User: How does this starting minibinder sit on its target, the tRNA threonylcarbamoyladenosine biosynthesis protein TsaE?

Target: MTIIVNDIEELPLVAPKIIKFIGDYRIVLFVAPMGTGKTTLINALCNYLQVSDQPSSPTFSIVNEYSSNVGPIYHFDFYRIKNEQEAYDLGYEDYFYSGSYCFVEWPEKIPTLMPDEFVVIKITVGSDGQRVLNLEKDWPK

Starting design: MILIILMAEYLVRQIRNPEARRRLERRLEEGPSPDELEEIFEFALAVAREEGNPEAERIARVLLRRFRRYRAANQ

Backbone model:
Amino acid sequence: MTIIVNDIEELPLVAPKIIKFIGDYRIVLFVAPMGTGKTTLINALCNYLQVSDQPSSPTFSIVNEYSSNVGPIYHFDFYRIKNEQEAYDLGYEDYFYSGSYCFVEWPEKIPTLMPDEFVVIKITVGSDGQRVLNLEKDWPK
Amino acid sequence: MILIILMAEYLVRQIRNPEARRRLERRLEEGPSPDELEEIFEFALAVAREEGNPEAERIARVLLRRFRRYRAANQ
């Protein structure tokens, strides 16, 4: 699925469409360069899911937990990890297999730890400065 | 295919041999077909074994296996 967003400020308007696409999936992987609106999009999804606090990227803490009306939401940023052992030490499995939403930044840092079911959201910037969101579901079972 | 390409790029960055790494990076930039991407994983696996790189070898084995499953399910 592809969504074109003319302004970064319009990203909140697409949150309902994204949640509908995600359906029963819970692991959501974000692929985007810095400064493209990744944090804005995650905030929009969290707001749509009625998170009470303002989300921020957990670049140094690796994982944050947010309270919401749909239960906990886990927000990962693997940018700083040196190897997959750090994700094991964090106990990533308890989050990924909890049944709660997991919003994951820098998923390529854990290339062997991906579950069988996930959604990938790629954000790119078009020639006119628009954001292009490409959504794909997981590896086939 | 978004994630598998991204993970292939990550795997290639782990390769220590700079000539092999640069060659693999160019192949990925050329927009490989599914057959070519499978060959890239096989070559990366071979290089990781030859240079004694167990982390890259492990990643290459997992990605190759998952990509083959993906291809079989989408034929």
């Amino acid at each position: 699925m592809t969504i074109i967003v003319n302004d970064i400020e319009e990203l909140p308007l697409v949150a309902p469409k994204i949640i509908k696409f995600i359906g029963d999936y819970r692991i959501v992987l974000f692929v985007a360069p810095m400064g493209t609106g990744k944090t804005t999009l995650i905030n929009a999804l969290c707001n749509y899911l009625q998170v009470s606090d303002q989300p921020s990227s957990p670049t140094f803490s690796i994982v944050n937990e947010y309270s919401s009306n749909v239960g906990p939401i886990y927000h990962f940023d693997f940018y700083r990890i040196k190897n997959e052992q750090e994700a094991y030490d964090l106990g990533y499995e308890d989050y990924f297999y909890s049944g709660s939403y997991c919003f994951v930044e820098w998923p390529e840092k854990i290339p062997t730890l991906m579950p069988d079911e996930f959604v990938v959201i790629k954000i790119t910037v078009g020639s006119d400065g628009q954001r292009v969101l490409n959504l794909e579901k997981d590896w086939p079972k | 295919m978004i994630l598998i390409i991204l993970m292939a790029e990550y795997l290639v960055r782990q390769i220590r041999n700079p000539e092999a790494r640069r060659r693999l990076e160019r192949r990925l930039e050329e927009g490989p077909s599914p057959d070519e991407l499978e060959e890239i994983f096989e070559f990366a696996l071979a290089v990781a074994r030859e240079e004694g790189n167990p982390e890259a070898e492990r990643i290459a084995r997992v990605l190759l296996r998952r990509f083959r499953r993906y291809r079989a399910a989408n034929q």

Advisor: Its first helix lies across a largely hydrophobic target patch that includes Pro111, Met114, Phe118 and Trp139. Its fourth helix packs alongside and forms salt bridges to target Glu84 and Asp116. All structures and binding effects here, however believable, are computed rather than measured.

User: With that as the baseline, what does Tyr10→Arg do? This first-helix tyrosine rests against target Glu108, Lys109 and Pro111.

Advisor: Predicted affinity decreases, and no reliable pose emerges. A positive charge near Glu108 probably cannot replace the ring's packing.

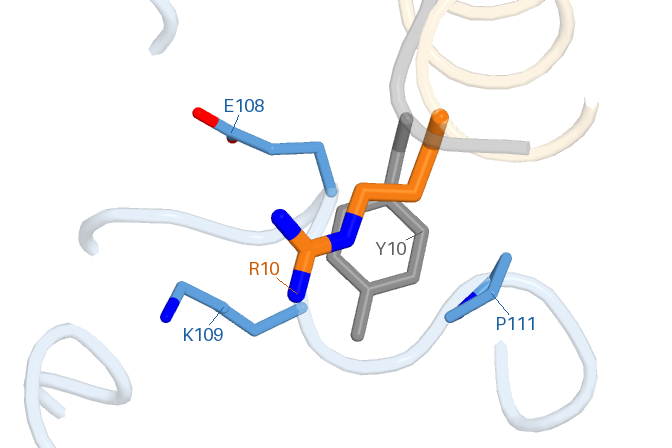
Tyr10→Arg, with the old side chain gray, the new one orange, and target Glu108, Lys109 and Pro111 blue. Dashes in these pictures mark polar contacts in a single prediction; only those that persist from model to model count as bonds in the text.

User: And Arg58→Leu, in the fourth helix? The arginine pairs with target Glu84 and hydrogen-bonds to Thr112.

Advisor: Predicted affinity holds about level. Leucine only grazes Thr112, suggesting those polar links add little. The baseline stays.

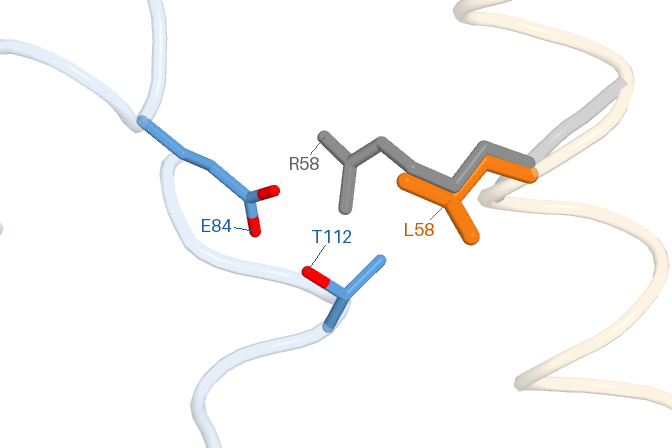
Arg58→Leu beside target Glu84 and Thr112.

User: Binder Ile2 touches target Val120, Lys122 and Glu136. What about Ile2→Tyr?

Advisor: There is little change in predicted affinity, so isoleucine stays. Tyrosine meets target Val31 and Lys122 while binder Leu3 loses target Leu29, perhaps an even trade.

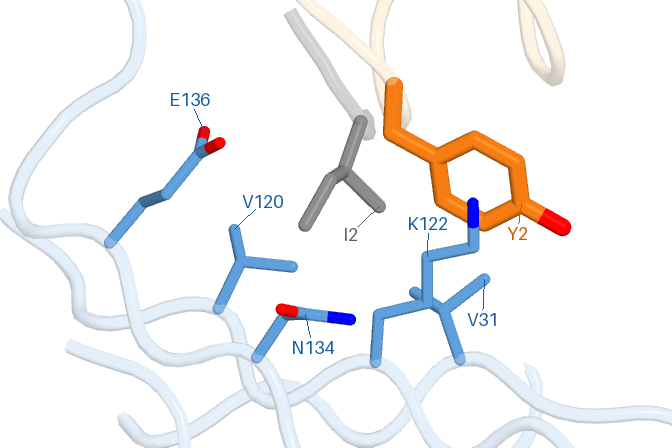
Ile2→Tyr with target Val31, Val120, Lys122 and Glu136.

User: What of Met7→Trp/Ile59→Tyr/Arg66→Met? Met7 contacts target Pro111, Met114 and Trp139, and Ile59 contacts Pro111 and Thr112. Arg66 lies against target Met114 and Trp139, hydrogen-bonds to Met114's backbone and pairs with Asp116.

Advisor: Together they decrease predicted affinity, leaving the pose uncertain. Crowding or lost polar bonds could be responsible, but this step cannot separate them.

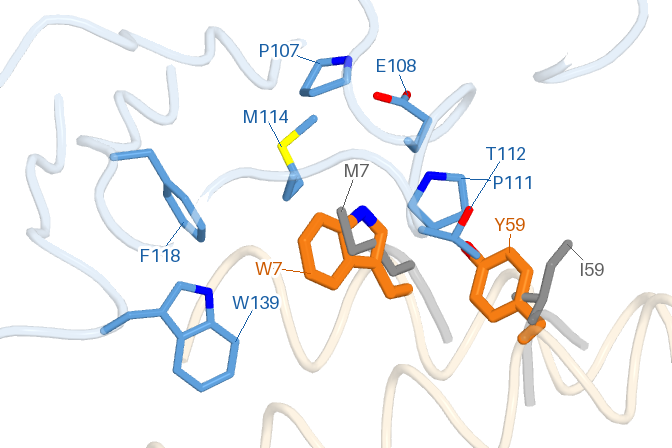
Met7→Trp/Ile59→Tyr near target Pro111, Thr112, Met114 and Trp139.

User: How does Arg66→Ile fare alone, at that site by target Met114, Asp116 and Trp139?

Advisor: Predicted affinity decreases, with no dependable placement. Isoleucine's side chain offers neither charge nor hydrogen bonds, which likely matters here.

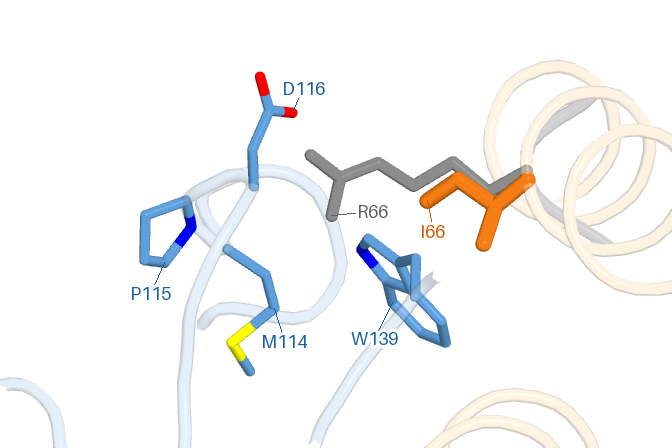
Arg66→Ile with target Met114, Asp116 and Trp139.

User: And Tyr10→Phe/Arg66→Glu/Tyr70→Leu? Alongside those two familiar sites, fourth-helix Tyr70 leans on target Trp139 and Pro140.

Advisor: The result is a decrease in predicted affinity and an unresolved pose. Glutamate might repel target Asp116, though no substitution is isolated.

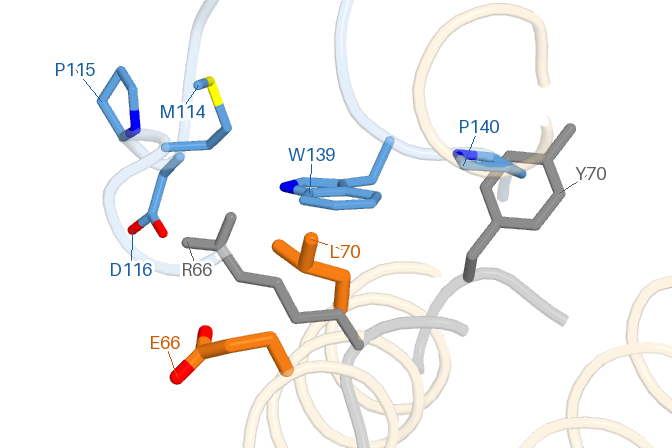
Arg66→Glu/Tyr70→Leu near target Asp116, Trp139 and Pro140.

User: First-helix Leu6 touches target Val31 and Glu108. What follows from Leu6→Tyr?

Advisor: Predicted affinity is essentially unchanged, and leucine stays. Tyrosine reaches target Val31 and Lys122, possibly offsetting lost contacts from binder Leu3 to target Val120 and binder Arg69 to target Asp116.

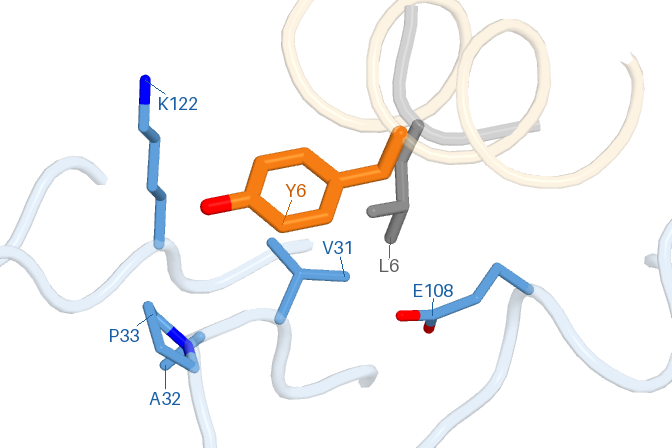
Leu6→Tyr with target Val31, Glu108 and Lys122.

User: What about Arg66→Met by itself, replacing the arginine bonded to target Met114 and Asp116?

Advisor: It decreases predicted affinity and gives no trustworthy pose. Flexible and branched hydrophobic residues both fall short, which points to arginine's polar head.

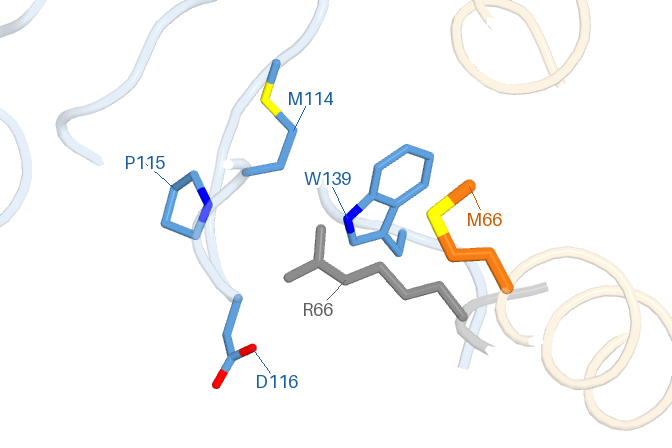
Arg66→Met beside target Met114, Asp116 and Trp139.

User: Arg58→Asp reverses the charge that contacts target Glu84 and Thr112. What happens?

Advisor: Predicted affinity hardly moves, so arginine remains. Aspartate just brushes Thr112, again suggesting the salt bridge is dispensable.

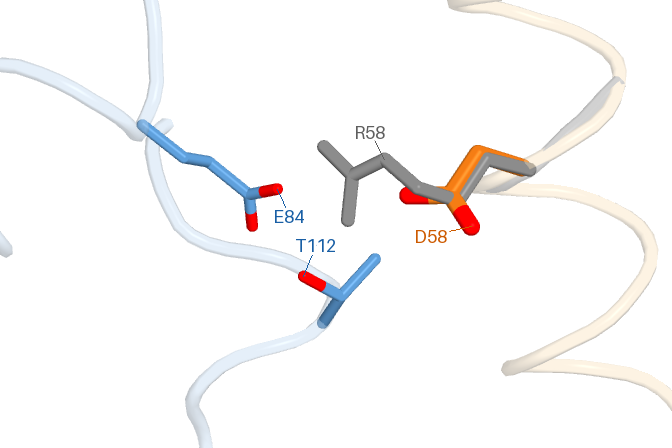
Arg58→Asp with target Glu84 and Thr112.

User: How about Ile4→Arg/Tyr10→Phe/Ile59→Thr? Ile4 touches target Trp139, while the other two flank target Pro111.

Advisor: This step decreases predicted affinity, and the binder's placement is unclear. Making two hydrophobic contacts polar may be costly, but phenylalanine's share is unknown.

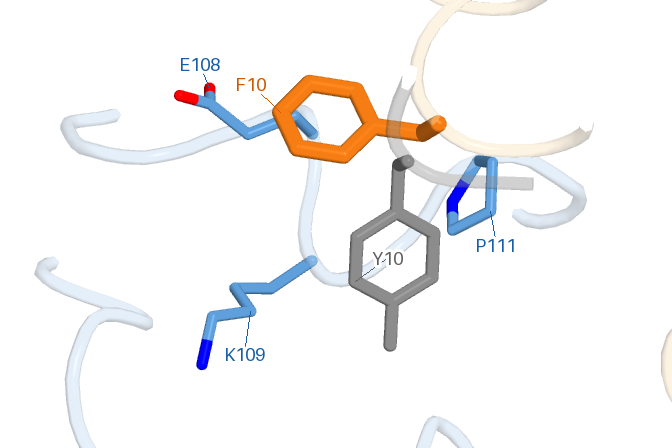
Tyr10→Phe near target Glu108, Lys109 and Pro111.

User: What does Tyr70→Arg do, where the ring meets target Trp139 and Pro140?

Advisor: Predicted affinity increases, making this the baseline. Arginine keeps Trp139, and binder Ile4 gains Pro140, although some packing on target Val120 and Met114 disappears. The contacts do not clearly explain the gain; attraction to nearby target Asp138 is one possibility.

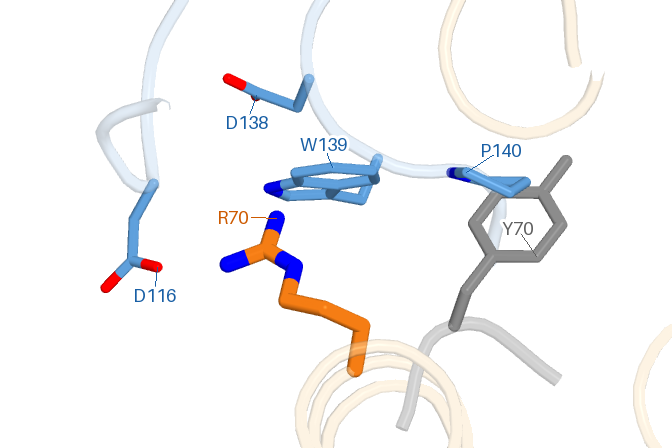
Tyr70→Arg with target Asp138, Trp139 and Pro140.

User: In this baseline, binder Met7 touches target Glu108 and Pro111. What about Met7→Leu?

Advisor: It increases predicted affinity and is carried forward. Leucine keeps both contacts and adds target Trp139, so its branched shape may fit this patch better.

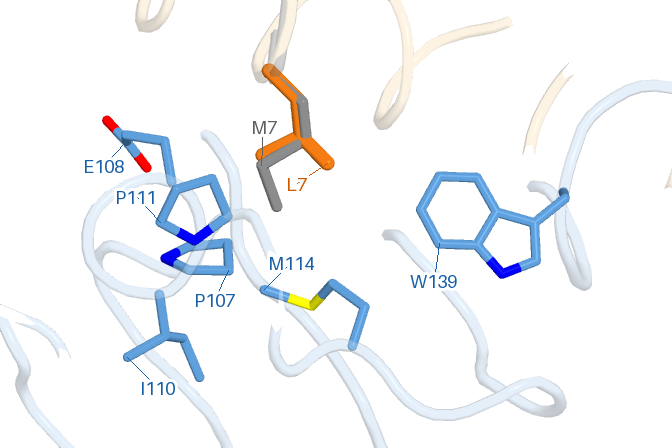
Met7→Leu among target Glu108, Pro111 and Trp139.

User: And Leu3→Phe? This first-helix leucine now contacts target Leu29, Met114, Phe118 and Trp139.

Advisor: Predicted affinity stays about the same, as does the baseline. Phenylalanine exchanges Trp139 for target Pro107. Binder Arg66 and Arg70 gain salt bridges to target Asp138 and Glu136 respectively, apparently without net benefit.

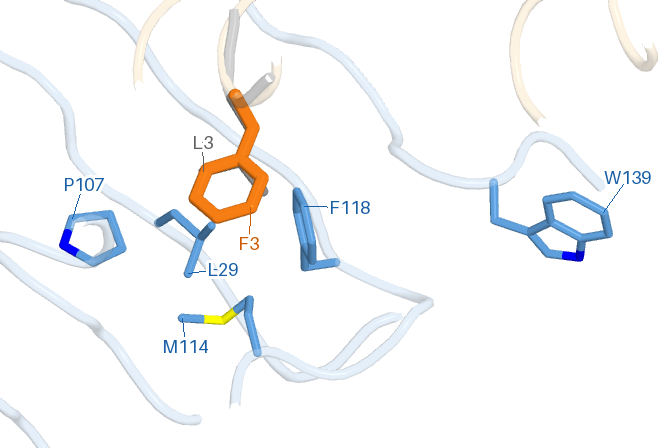
Leu3→Phe with target Leu29, Pro107, Met114 and Phe118.

User: What comes of Tyr10→Ile, at the ring lying against target Glu108, Lys109 and Pro111?

Advisor: A decrease in predicted affinity means tyrosine stays. Isoleucine holds Glu108 and Pro111 but misses Lys109, and neighboring contacts shift. The broader ring probably covers this surface better.

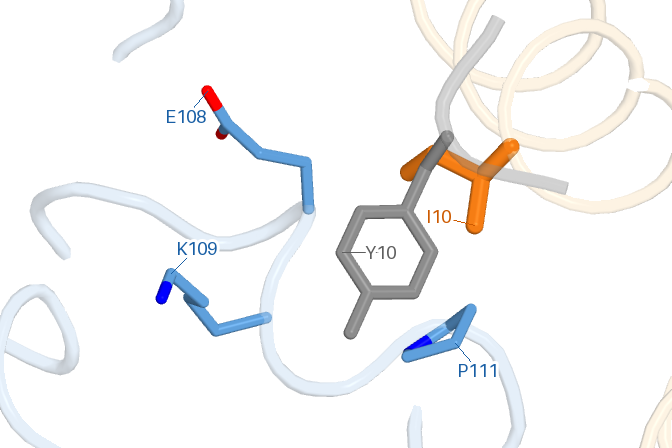
Tyr10→Ile beside target Glu108, Lys109 and Pro111.

User: And Leu6→Val, against target Val31 and Glu108?

Advisor: Predicted affinity is steady, and leucine is retained. Valine makes the same contacts, so, as with tyrosine, size seems to matter little.

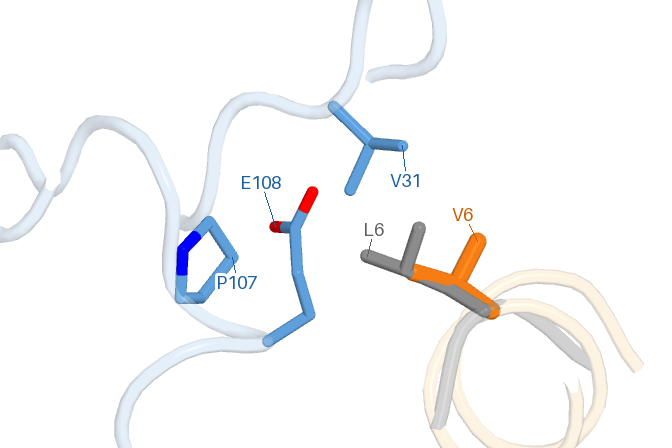
Leu6→Val with target Val31, Pro107 and Glu108.

User: Pro34, in the binder's third helix, has no consistent target contact. What does Pro34→Leu do?

Advisor: Predicted affinity increases, and the substitution joins the baseline. Leucine reaches target Pro140, plausibly extending the hydrophobic interface. A close approach of like charges, binder Glu55 and target Glu84, also disappears.

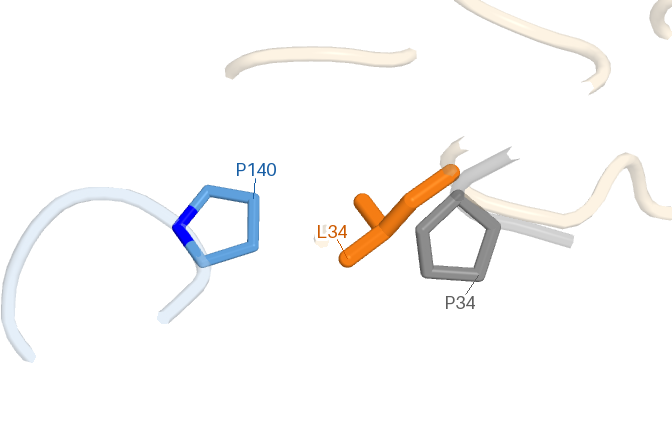
Pro34→Leu near target Pro140.

User: What about Leu3→Ile/Ile5→Val/Phe67→His? Leu3 touches target Leu29, Met114, Phe118 and Trp139; first-helix Ile5 and fourth-helix Phe67 make no lasting contact.

Advisor: The combination increases predicted affinity and is kept. Ile3 retains Phe118 and Trp139, Val5 stays off the interface, and His67 both hydrogen-bonds to and rests against Trp139. Binder Phe41 and Leu63 also reach that tryptophan, while binder Leu7 gains target Met114. Enclosing Trp139 may explain the gain, but no single substitution can be credited.

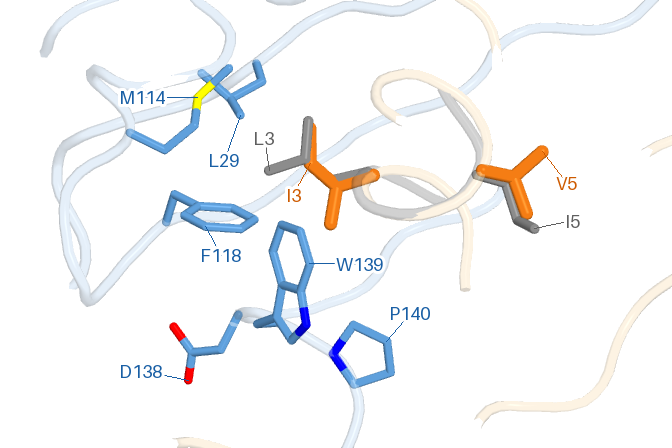
Leu3→Ile/Ile5→Val with target Leu29, Met114, Phe118 and Trp139.

User: Which design comes out best overall?

Advisor: The one carrying Leu3→Ile/Ile5→Val/Met7→Leu/Pro34→Leu/Phe67→His/Tyr70→Arg. It shows a large increase in predicted affinity over the start, and its interface is modelled with confidence.

Final design: MIIIVLLAEYLVRQIRNPEARRRLERRLEEGPSLDELEEIFEFALAVAREEGNPEAERIARVLLRRHRRRRAANQ

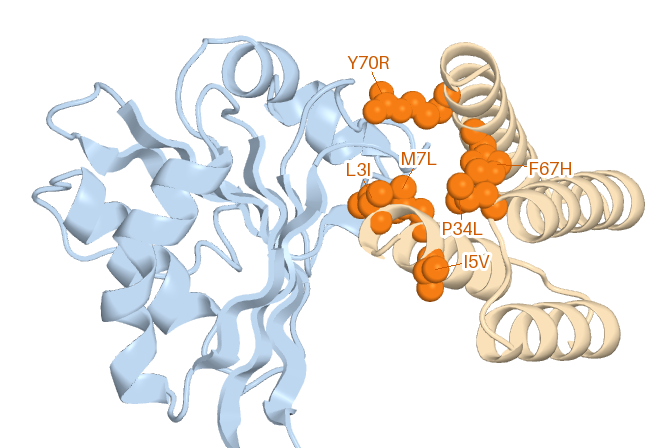
The final complex, with the target pale blue, the binder pale orange and side chains that differ from the start as orange spheres.

User: What does this target want from a binder?

Advisor: The predictions favor hydrophobic coverage of target Pro111, Met114, Phe118 and especially Trp139 and Pro140. Aliphatic residues at binder positions 3, 4, 7 and 34 supply it, with leucine preferred over the originals at 7 and 34. Binder Phe41, Leu63 and His67 complete the setting around Trp139.

They also favor tyrosine at binder position 10 and arginines at 66 and 70. In the final model, Arg66 hydrogen-bonds to the backbone of target Met114 and Pro115, no longer pairing with Asp116, while Arg70 pairs with target Asp138. Binder positions 2, 6 and 58 tolerate the substitutions tried. What the predictions discourage is trading Tyr10 for arginine or isoleucine, or replacing Arg66 with a purely hydrophobic side chain.